Scientist: The target is a DUF2141 domain-containing protein from Bacteroidota.

Target sequence: MKTTIFTAFLLCTSVMARAQQAKLSINVTNVEPGKGTVILNIYDKKEDFLKKVFLSKTLKADDSNLTFVIELPRKGIYAITVFQDKDDNKKLKQDWFGIPQEPVGYGNNFKPSAKPGFKDCSIRVDRDHVIQTIKLY

Starting minibinder sequence: SEEFEEMLSDEDYKERVEYNIKIADKLIIMVKKEKGPGSKEIIKLLRKIKRYAKLAIKNKKYRKPYRKLRKRLYELFKKYEPKYVKVFNYNFQ

Predicted starting complex, target first:
């Protein structure tokens, strides 16, 4: 009897969690084929933006276009940054003034001519599958 | 842009302006080291920009004067040190 109630509780929480889940597909364009990897970083909190990555995915730069498919544990607002890591240090190369020295792209195609904020790069993931194309510059 | 800045919360504005102060410090170091044309005028303006940045964090009435000083900095970089126009556009726009 207690085992049945506990099992029903676990099943209920699993169904609720799945209903909040979402898929985010990011098509990254203008990749330089054969040059290192492309790293996509996701931030779910403003205070973490460019400091503490929520989720990261990496693909080899094998094509001028790459598709990242990301399983998110919940719908919500996510800031997206992407860069091509040509020197394999896992970090966006920046000059002393903070200007990116590797190809970079942002959610909503926020132009990398200015320092991005969380809101500038944020995608609303409000349905089961959200798709966006992001160009590297 | 001016419209983007006016939409920022006070906390977001403060964070942005504090970052601008750090960049201004770095620019003072580089302009002093290079001793290029207009360097004394540029350094004087950068020091004034830092002072007005701190005031603008505390009191919104200084936000417009602070923005005017940044526009003047852009013109000095265009005139004397064009290589810093990119730094300006990235960090101070």
């Amino acid at each position: 009897m207690k085992t049945t109630i506990f099992t029903a509780f676990l099943l209920c929480t699993s169904v609720m969690a799945r209903a909040q889940q979402a898929k985010l597909s990011i098509n990254v364009t203008n990749v330089e084929p054969g040059k290192g990897t492309v790293i996509l970083n996701i931030y779910d909190k403003k205070e973490d933006f460019l400091k503490k990555v929520f989720l990261s995915k990496t693909l080899k730069a094998d094509d001028s276009n790459l598709t990242f498919v990301i399983e998110l544990p919940r719908k919500g607002i996510y800031a997206i940054t992407v860069f091509q890591d040509k020197d394999d240090n896992k970090k966006l190369k920046q000059d002393w003034f903070g200007i990116p020295q590797e190809p970079v792209g942002y959610g909503n195609n926020f132009k990398p001519s200015a320092k991005p904020g969380f809101k500038d790069c944020s995608i609303r993931v409000d349905r089961d599958h959200v798709i966006q194309t992001i160009k590297l510059y | 842009s001016e419209e983007f800045e006016e939409m920022l919360s006070d906390e977001d504005y403060k964070e942005r302006v504090e970052y601008n102060i750090k960049i201004a410090d770095k620019l003072i170091i580089m302009v002093k080291k290079e001793k290029g044309p207009g360097s004394k005028e540029i350094i004087k303006l950068l020091r004034k920009i830092k002072r007005y940045a701190k005031l603008a964090i505390k009191n919104k009435k200084y936000r417009k004067p602070y923005r005017k000083l940044r526009k003047r900095l852009y013109e000095l970089f265009k005139k004397y040190e064009p290589k810093y126009v990119k730094v300006f556009n990235y960090n101070f726009q």

Colleague: All structures and outcomes here are computed predictions, untested by experiment.

Scientist: In the first trial, will L27D and Y84F let the binder engage the target more strongly?

Colleague: No, far less strongly, by prediction. Binder Leu27 and Tyr84 both rest against target Phe97, and the variant has no reliable bound structure. Burying a charge beside that ring is probably costly, though losing the tyrosine hydroxyl may contribute. The starting design remains the parent sequence.

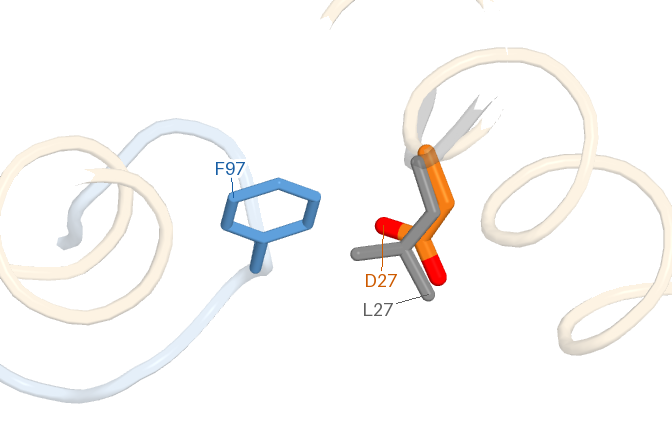
L27D overlaid on the parent pose, with the old side chain gray, the new one orange and target Phe97 blue. The close-ups each come from a single predicted structure, whose polar contacts are dashed; only those that persist from model to model count as bonds in the text.

Scientist: Do K26W and L27F strengthen or weaken the complex?

Colleague: They greatly weaken the predicted complex, leaving its arrangement uncertain. Binder Lys26 normally hydrogen-bonds to target Trp96's backbone and, like Leu27, touches target Phe97. Two bulky rings may sacrifice that bond and crowd the patch.

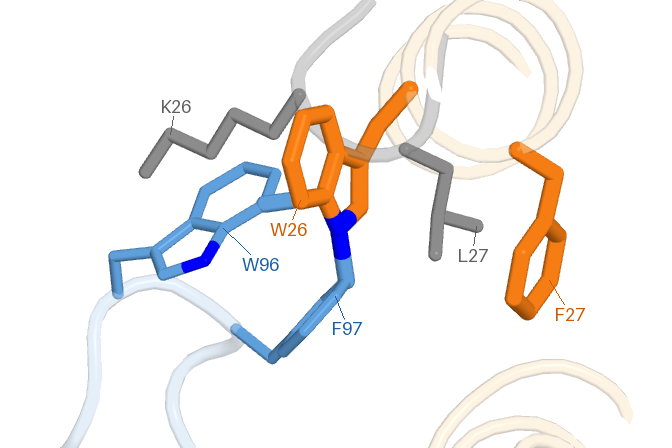
K26W and L27F beside target Trp96 and Phe97.

Scientist: What happens to binding with K26N and M30L?

Colleague: Predicted binding deteriorates sharply. Binder Asn26 keeps lysine's contacts, while residue 30 switches from target Trp96 to Phe97. Binder Glu15 gains a salt bridge to target Lys51, and binder Tyr90 loses target Ser113. Poorer coverage of Trp96 might explain the decline.

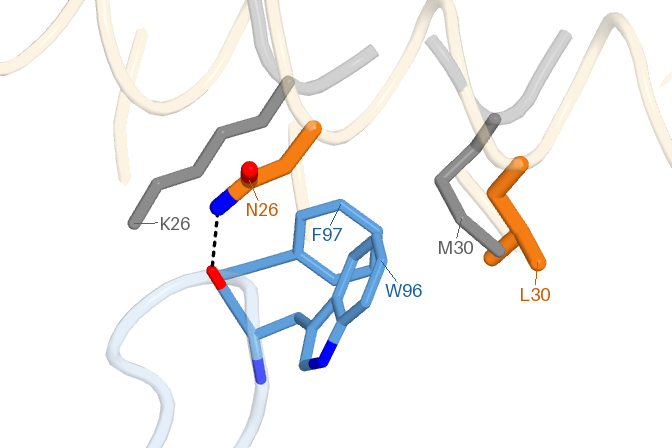
K26N and M30L beside target Trp96 and Phe97.

Scientist: Will Y19L and Y90G make the binder engage more strongly?

Colleague: No, predicted engagement is far weaker, with no dependable placement. Binder Tyr19 originally touches target Lys115. Binder Tyr90 lies against target Ile99, Pro100, Ser113, Ala114 and Lys115, sharing a backbone hydrogen bond with the last. Glycine removes that side chain and may loosen the helix.

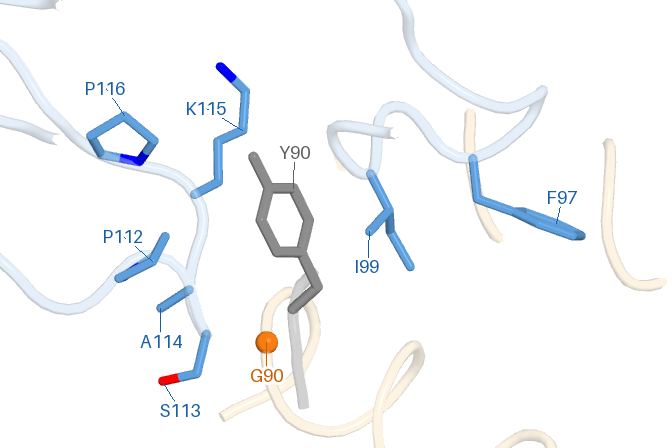
Y90G overlaid on the parent pose, near target Phe97, Ile99 and Pro112 through Pro116.

Scientist: Does pairing V87W with Y90G strengthen or weaken the complex?

Colleague: It weakens the modelled complex severely, and no trustworthy pose emerges. In the parent sequence, Val87 touches target Phe97. A larger ring there apparently cannot substitute for the tyrosine one helical turn away, and might itself clash.

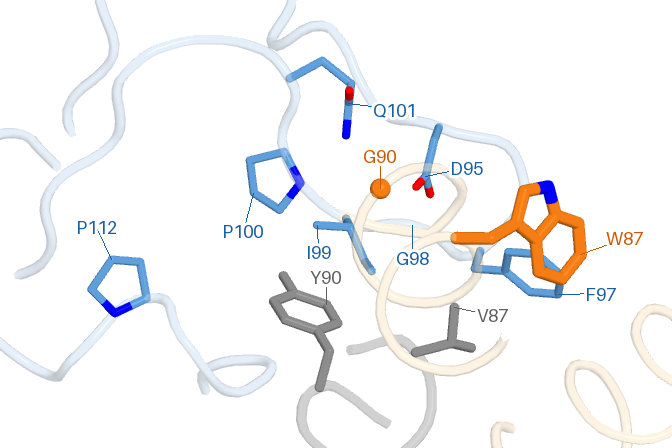
V87W and Y90G overlaid on the parent pose, near target Phe97, Ile99 and Pro100.

Scientist: How does binding respond to Y19E and Y90V?

Colleague: It is expected to deteriorate greatly, with the binder's position unresolved. Both tyrosines that meet target Lys115 disappear. Glutamate could attract that lysine, but valine is probably too short to cover Tyr90's site.

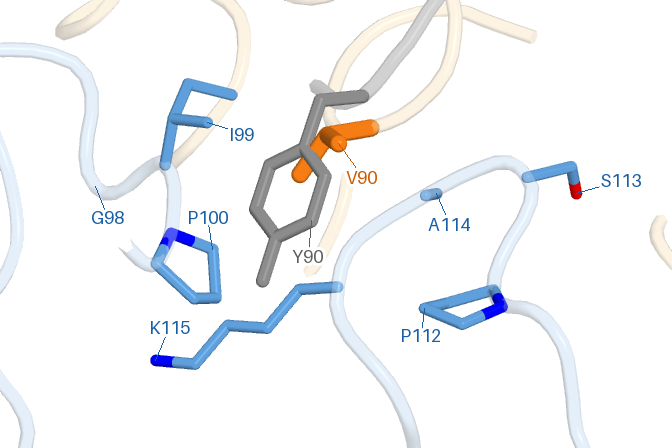
Y90V near target Ile99, Pro100 and Lys115.

Scientist: Will Y19L with Y90Q give stronger engagement?

Colleague: No, much weaker in the prediction, again without a reliable pose. Glutamine is longer than valine, but neither it nor leucine offers the broad, flat surface the tyrosines present to the target.

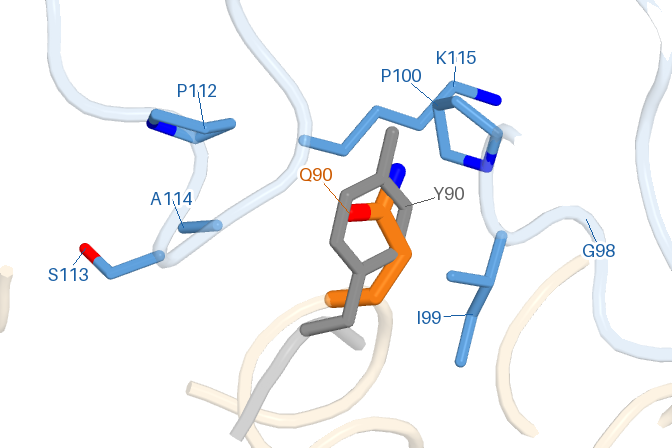
Y90Q near target Ile99, Pro100 and Lys115.

Scientist: Do E11D and N91F strengthen or weaken the complex?

Colleague: They strengthen the predicted complex, and both enter the parent sequence as its first changes. Binder residue 91 trades a hydrogen bond to target Phe97's backbone for packing against Phe97, Ile99 and Lys115. Binder Asp11 now grazes target Lys46, while binder Lys86 loses its packing against Ile99. Extra nonpolar burial is a plausible cause, although neither mutation is tried alone.

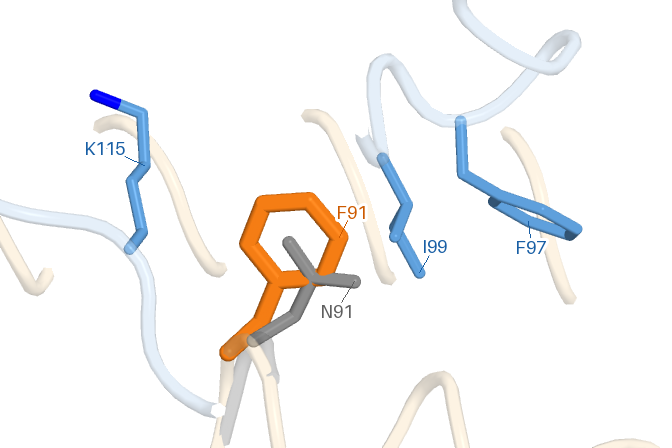
N91F among target Phe97, Ile99 and Lys115.

Scientist: What happens when this parent sequence carries E15M and F91Y?

Colleague: Predicted binding stays about level, so neither is kept. Binder Tyr91 retains the ring contacts and restores the hydrogen bond to target Phe97. However, binder residue 15 stops brushing target Lys46, and binder Phe4 loses target Asp120, possibly offsetting any gain.

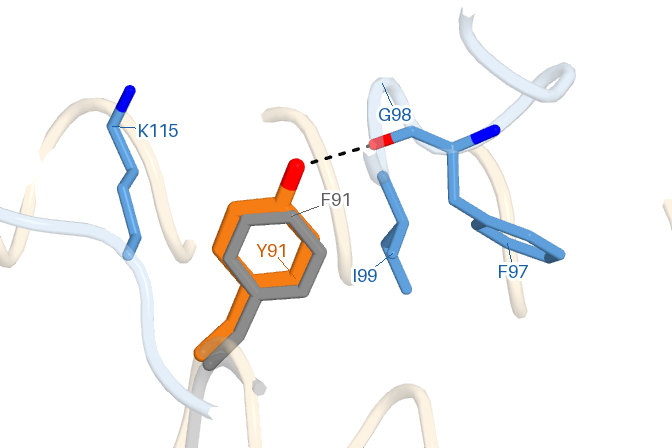
F91Y among target Phe97, Ile99 and Lys115.

Scientist: Will K26D and Y90D let the binder engage more strongly?

Colleague: No, far less strongly in the model, with no convincing pose. Short, charged aspartates probably reproduce neither binder Lys26's reach to target Trp96 nor binder Tyr90's cover over target Ile99 and Pro100.

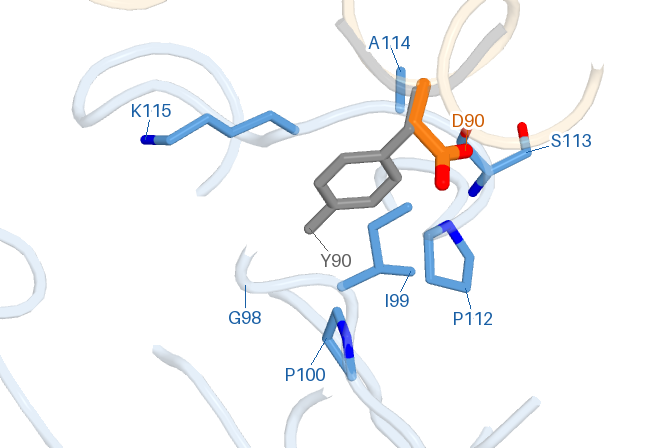
Y90D overlaid on the parent pose, near target Ile99, Pro100 and Lys115.

Scientist: Do K26M and Y90E strengthen or weaken the complex?

Colleague: They are predicted to weaken it greatly, leaving the geometry uncertain. Methionine cannot donate lysine's side-chain hydrogen bond to target Trp96. Glutamate probably suits Tyr90's largely nonpolar site poorly, despite target Lys115 nearby.

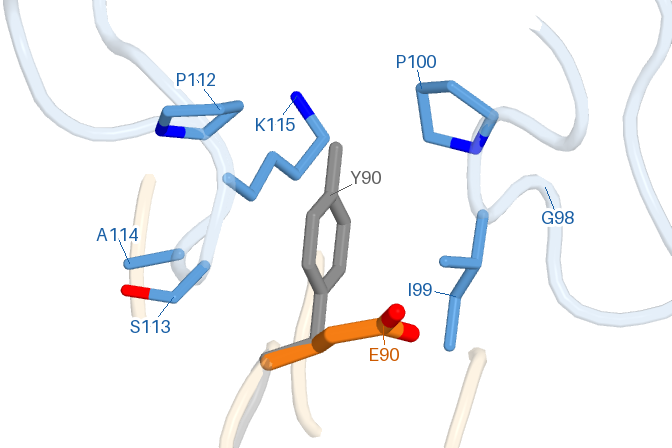
Y90E overlaid on the parent pose, near target Ile99, Pro100 and Lys115.

Scientist: What happens to binding with D11S and Y19F?

Colleague: It is expected to stay roughly level, and the parent sequence stands. Binder Phe19 meets target Lys115 as tyrosine does, suggesting the hydroxyl is dispensable. Binder residue 11 loses its faint contact with target Lys46, and binder Phe4 leaves target Asp120.

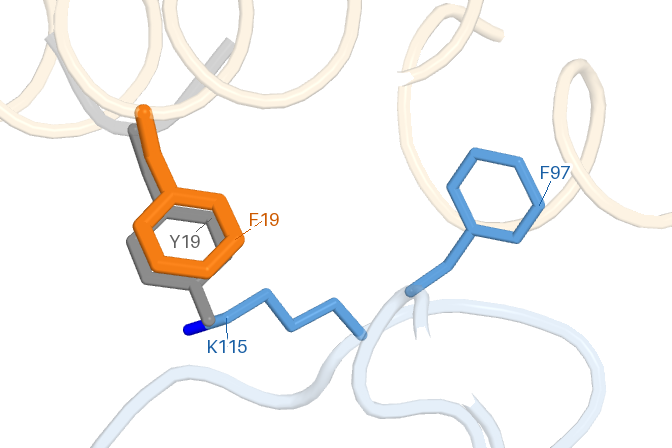
Y19F beside target Phe97 and Lys115.

Scientist: Will I23W and Y90I produce stronger engagement?

Colleague: No, computed engagement is far weaker, and the binder cannot be placed reliably. Tryptophan may overfill the space where binder Ile23 meets target Phe97, while branched isoleucine poorly mimics Tyr90's ring.

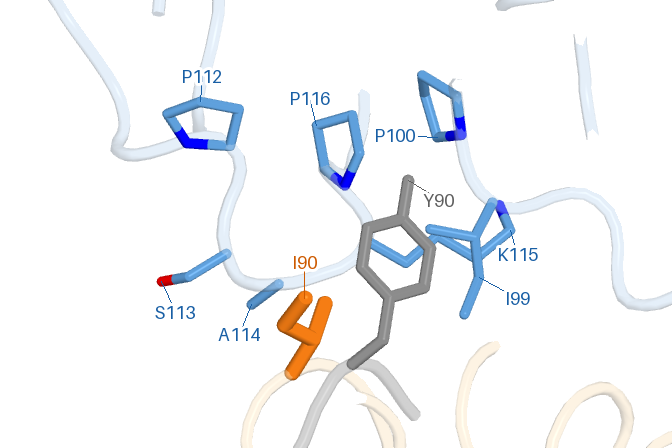
Y90I overlaid on the parent pose, near target Ile99, Pro100 and Lys115.

Scientist: Do I23L and Y90F strengthen or weaken the complex?

Colleague: They weaken it greatly, by prediction. Yet binder Leu23 still touches target Phe97, and Phe90 keeps tyrosine's contacts. Binder Tyr19 even gains a hydrogen bond to Phe97's backbone, and binder Phe91 reaches target Gly98. The contacts do not explain this result.

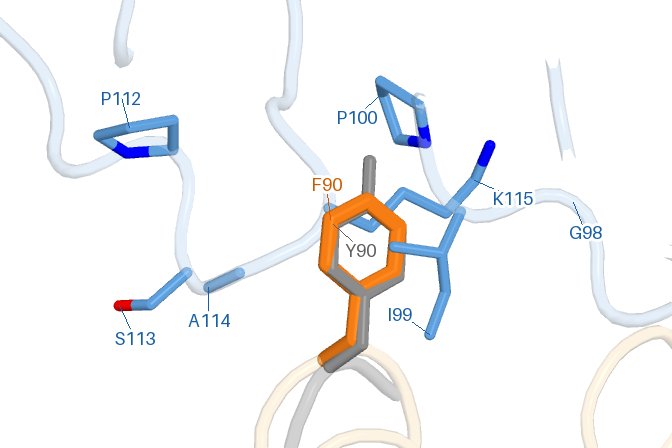
Y90F near target Gly98, Ile99, Pro100 and Lys115.

Scientist: What happens to binding with R16E and M30W?

Colleague: Predicted binding deteriorates. Binder Trp30 keeps target Trp96 and adds Phe97, but binder Tyr84 loses Phe97, perhaps displaced. Binder residue 16 gives up light contacts with target Lys115 and Asp120, and its new negative charge may repel that aspartate.

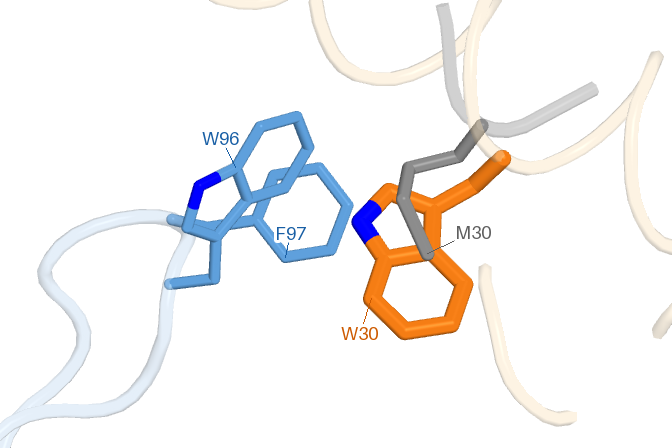
M30W beside target Trp96 and Phe97.

Scientist: Will Y19R and K86M let the binder engage more strongly?

Colleague: No, less strongly in the model. Binder Arg19 still lies against target Lys115, but bringing like charges together may be costly. Binder residue 86 stops grazing target Ile99 and Gln101, and binder Phe4 loses target Asp120.

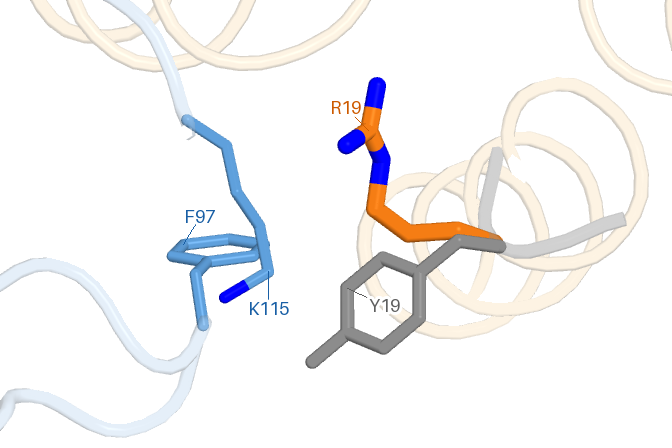
Y19R beside target Phe97 and Lys115.

Scientist: Do F4Y and Q93N strengthen or weaken the complex?

Colleague: They strengthen the predicted complex, and both are kept. Binder Tyr4 preserves the packing against target Asp120 and adds a hydrogen bond, as suits a hydroxyl beside a carboxylate. Binder residue 93 makes no steady contact before or after. Tyr4 is therefore the likelier contributor, though this trial does not isolate it.

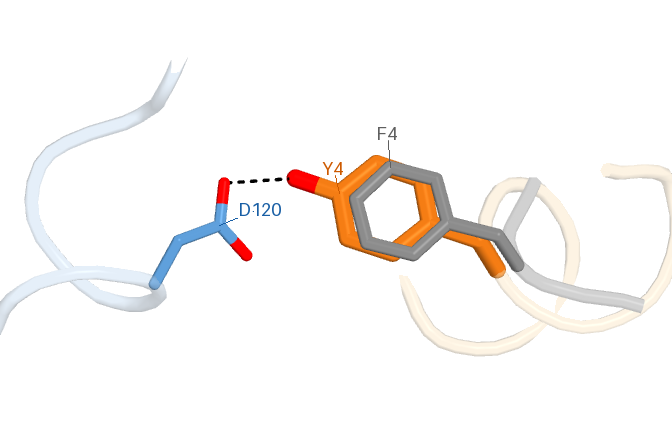
F4Y beside target Asp120.

Scientist: Which design comes out best overall?

Colleague: The one carrying F4Y, E11D, N91F and Q93N: SEEYEEMLSDDDYKERVEYNIKIADKLIIMVKKEKGPGSKEIIKLLRKIKRYAKLAIKNKKYRKPYRKLRKRLYELFKKYEPKYVKVFNYFFN

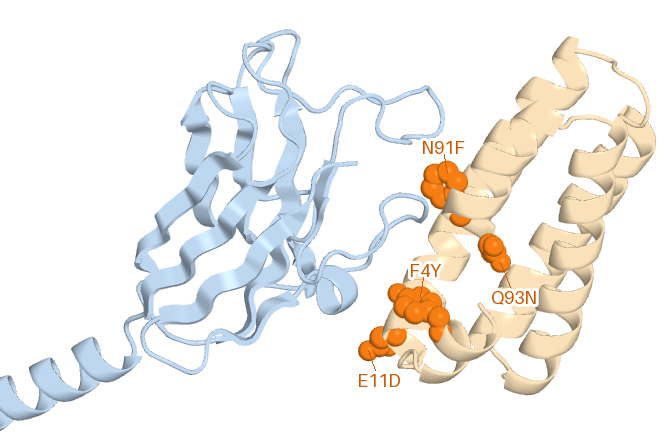
The final complex, with the target pale blue, the binder pale orange and the F4Y, E11D, N91F and Q93N side chains as orange spheres.

Scientist: What does this target want from a binder?

Colleague: The predictions favor two helices fitting closely around the target's exposed loops. On one, binder Lys26 bonds to target Trp96's backbone, while nonpolar Leu27, Ile29 and Met30 cover the Trp96 and Phe97 patch. On the other, binder Tyr84 and Val87 meet Phe97, Tyr90 spans the target loops bearing Ile99 and Lys115, and phenylalanine or tyrosine fits at 91. Around that core, they favor an aromatic ring at binder position 19, an acidic Asp12 forming a salt bridge with target Lys46, and Tyr4 bonding to target Asp120.

They disfavor acidic residues in the nonpolar patches, extra bulk at binder positions 23, 26, 27, 30 and 87, and like charges placed together. Every variant replacing binder Lys26 or Tyr90 fares far worse, even when that residue's contacts survive. Since all mutations come in pairs, these lessons about individual positions remain inferences.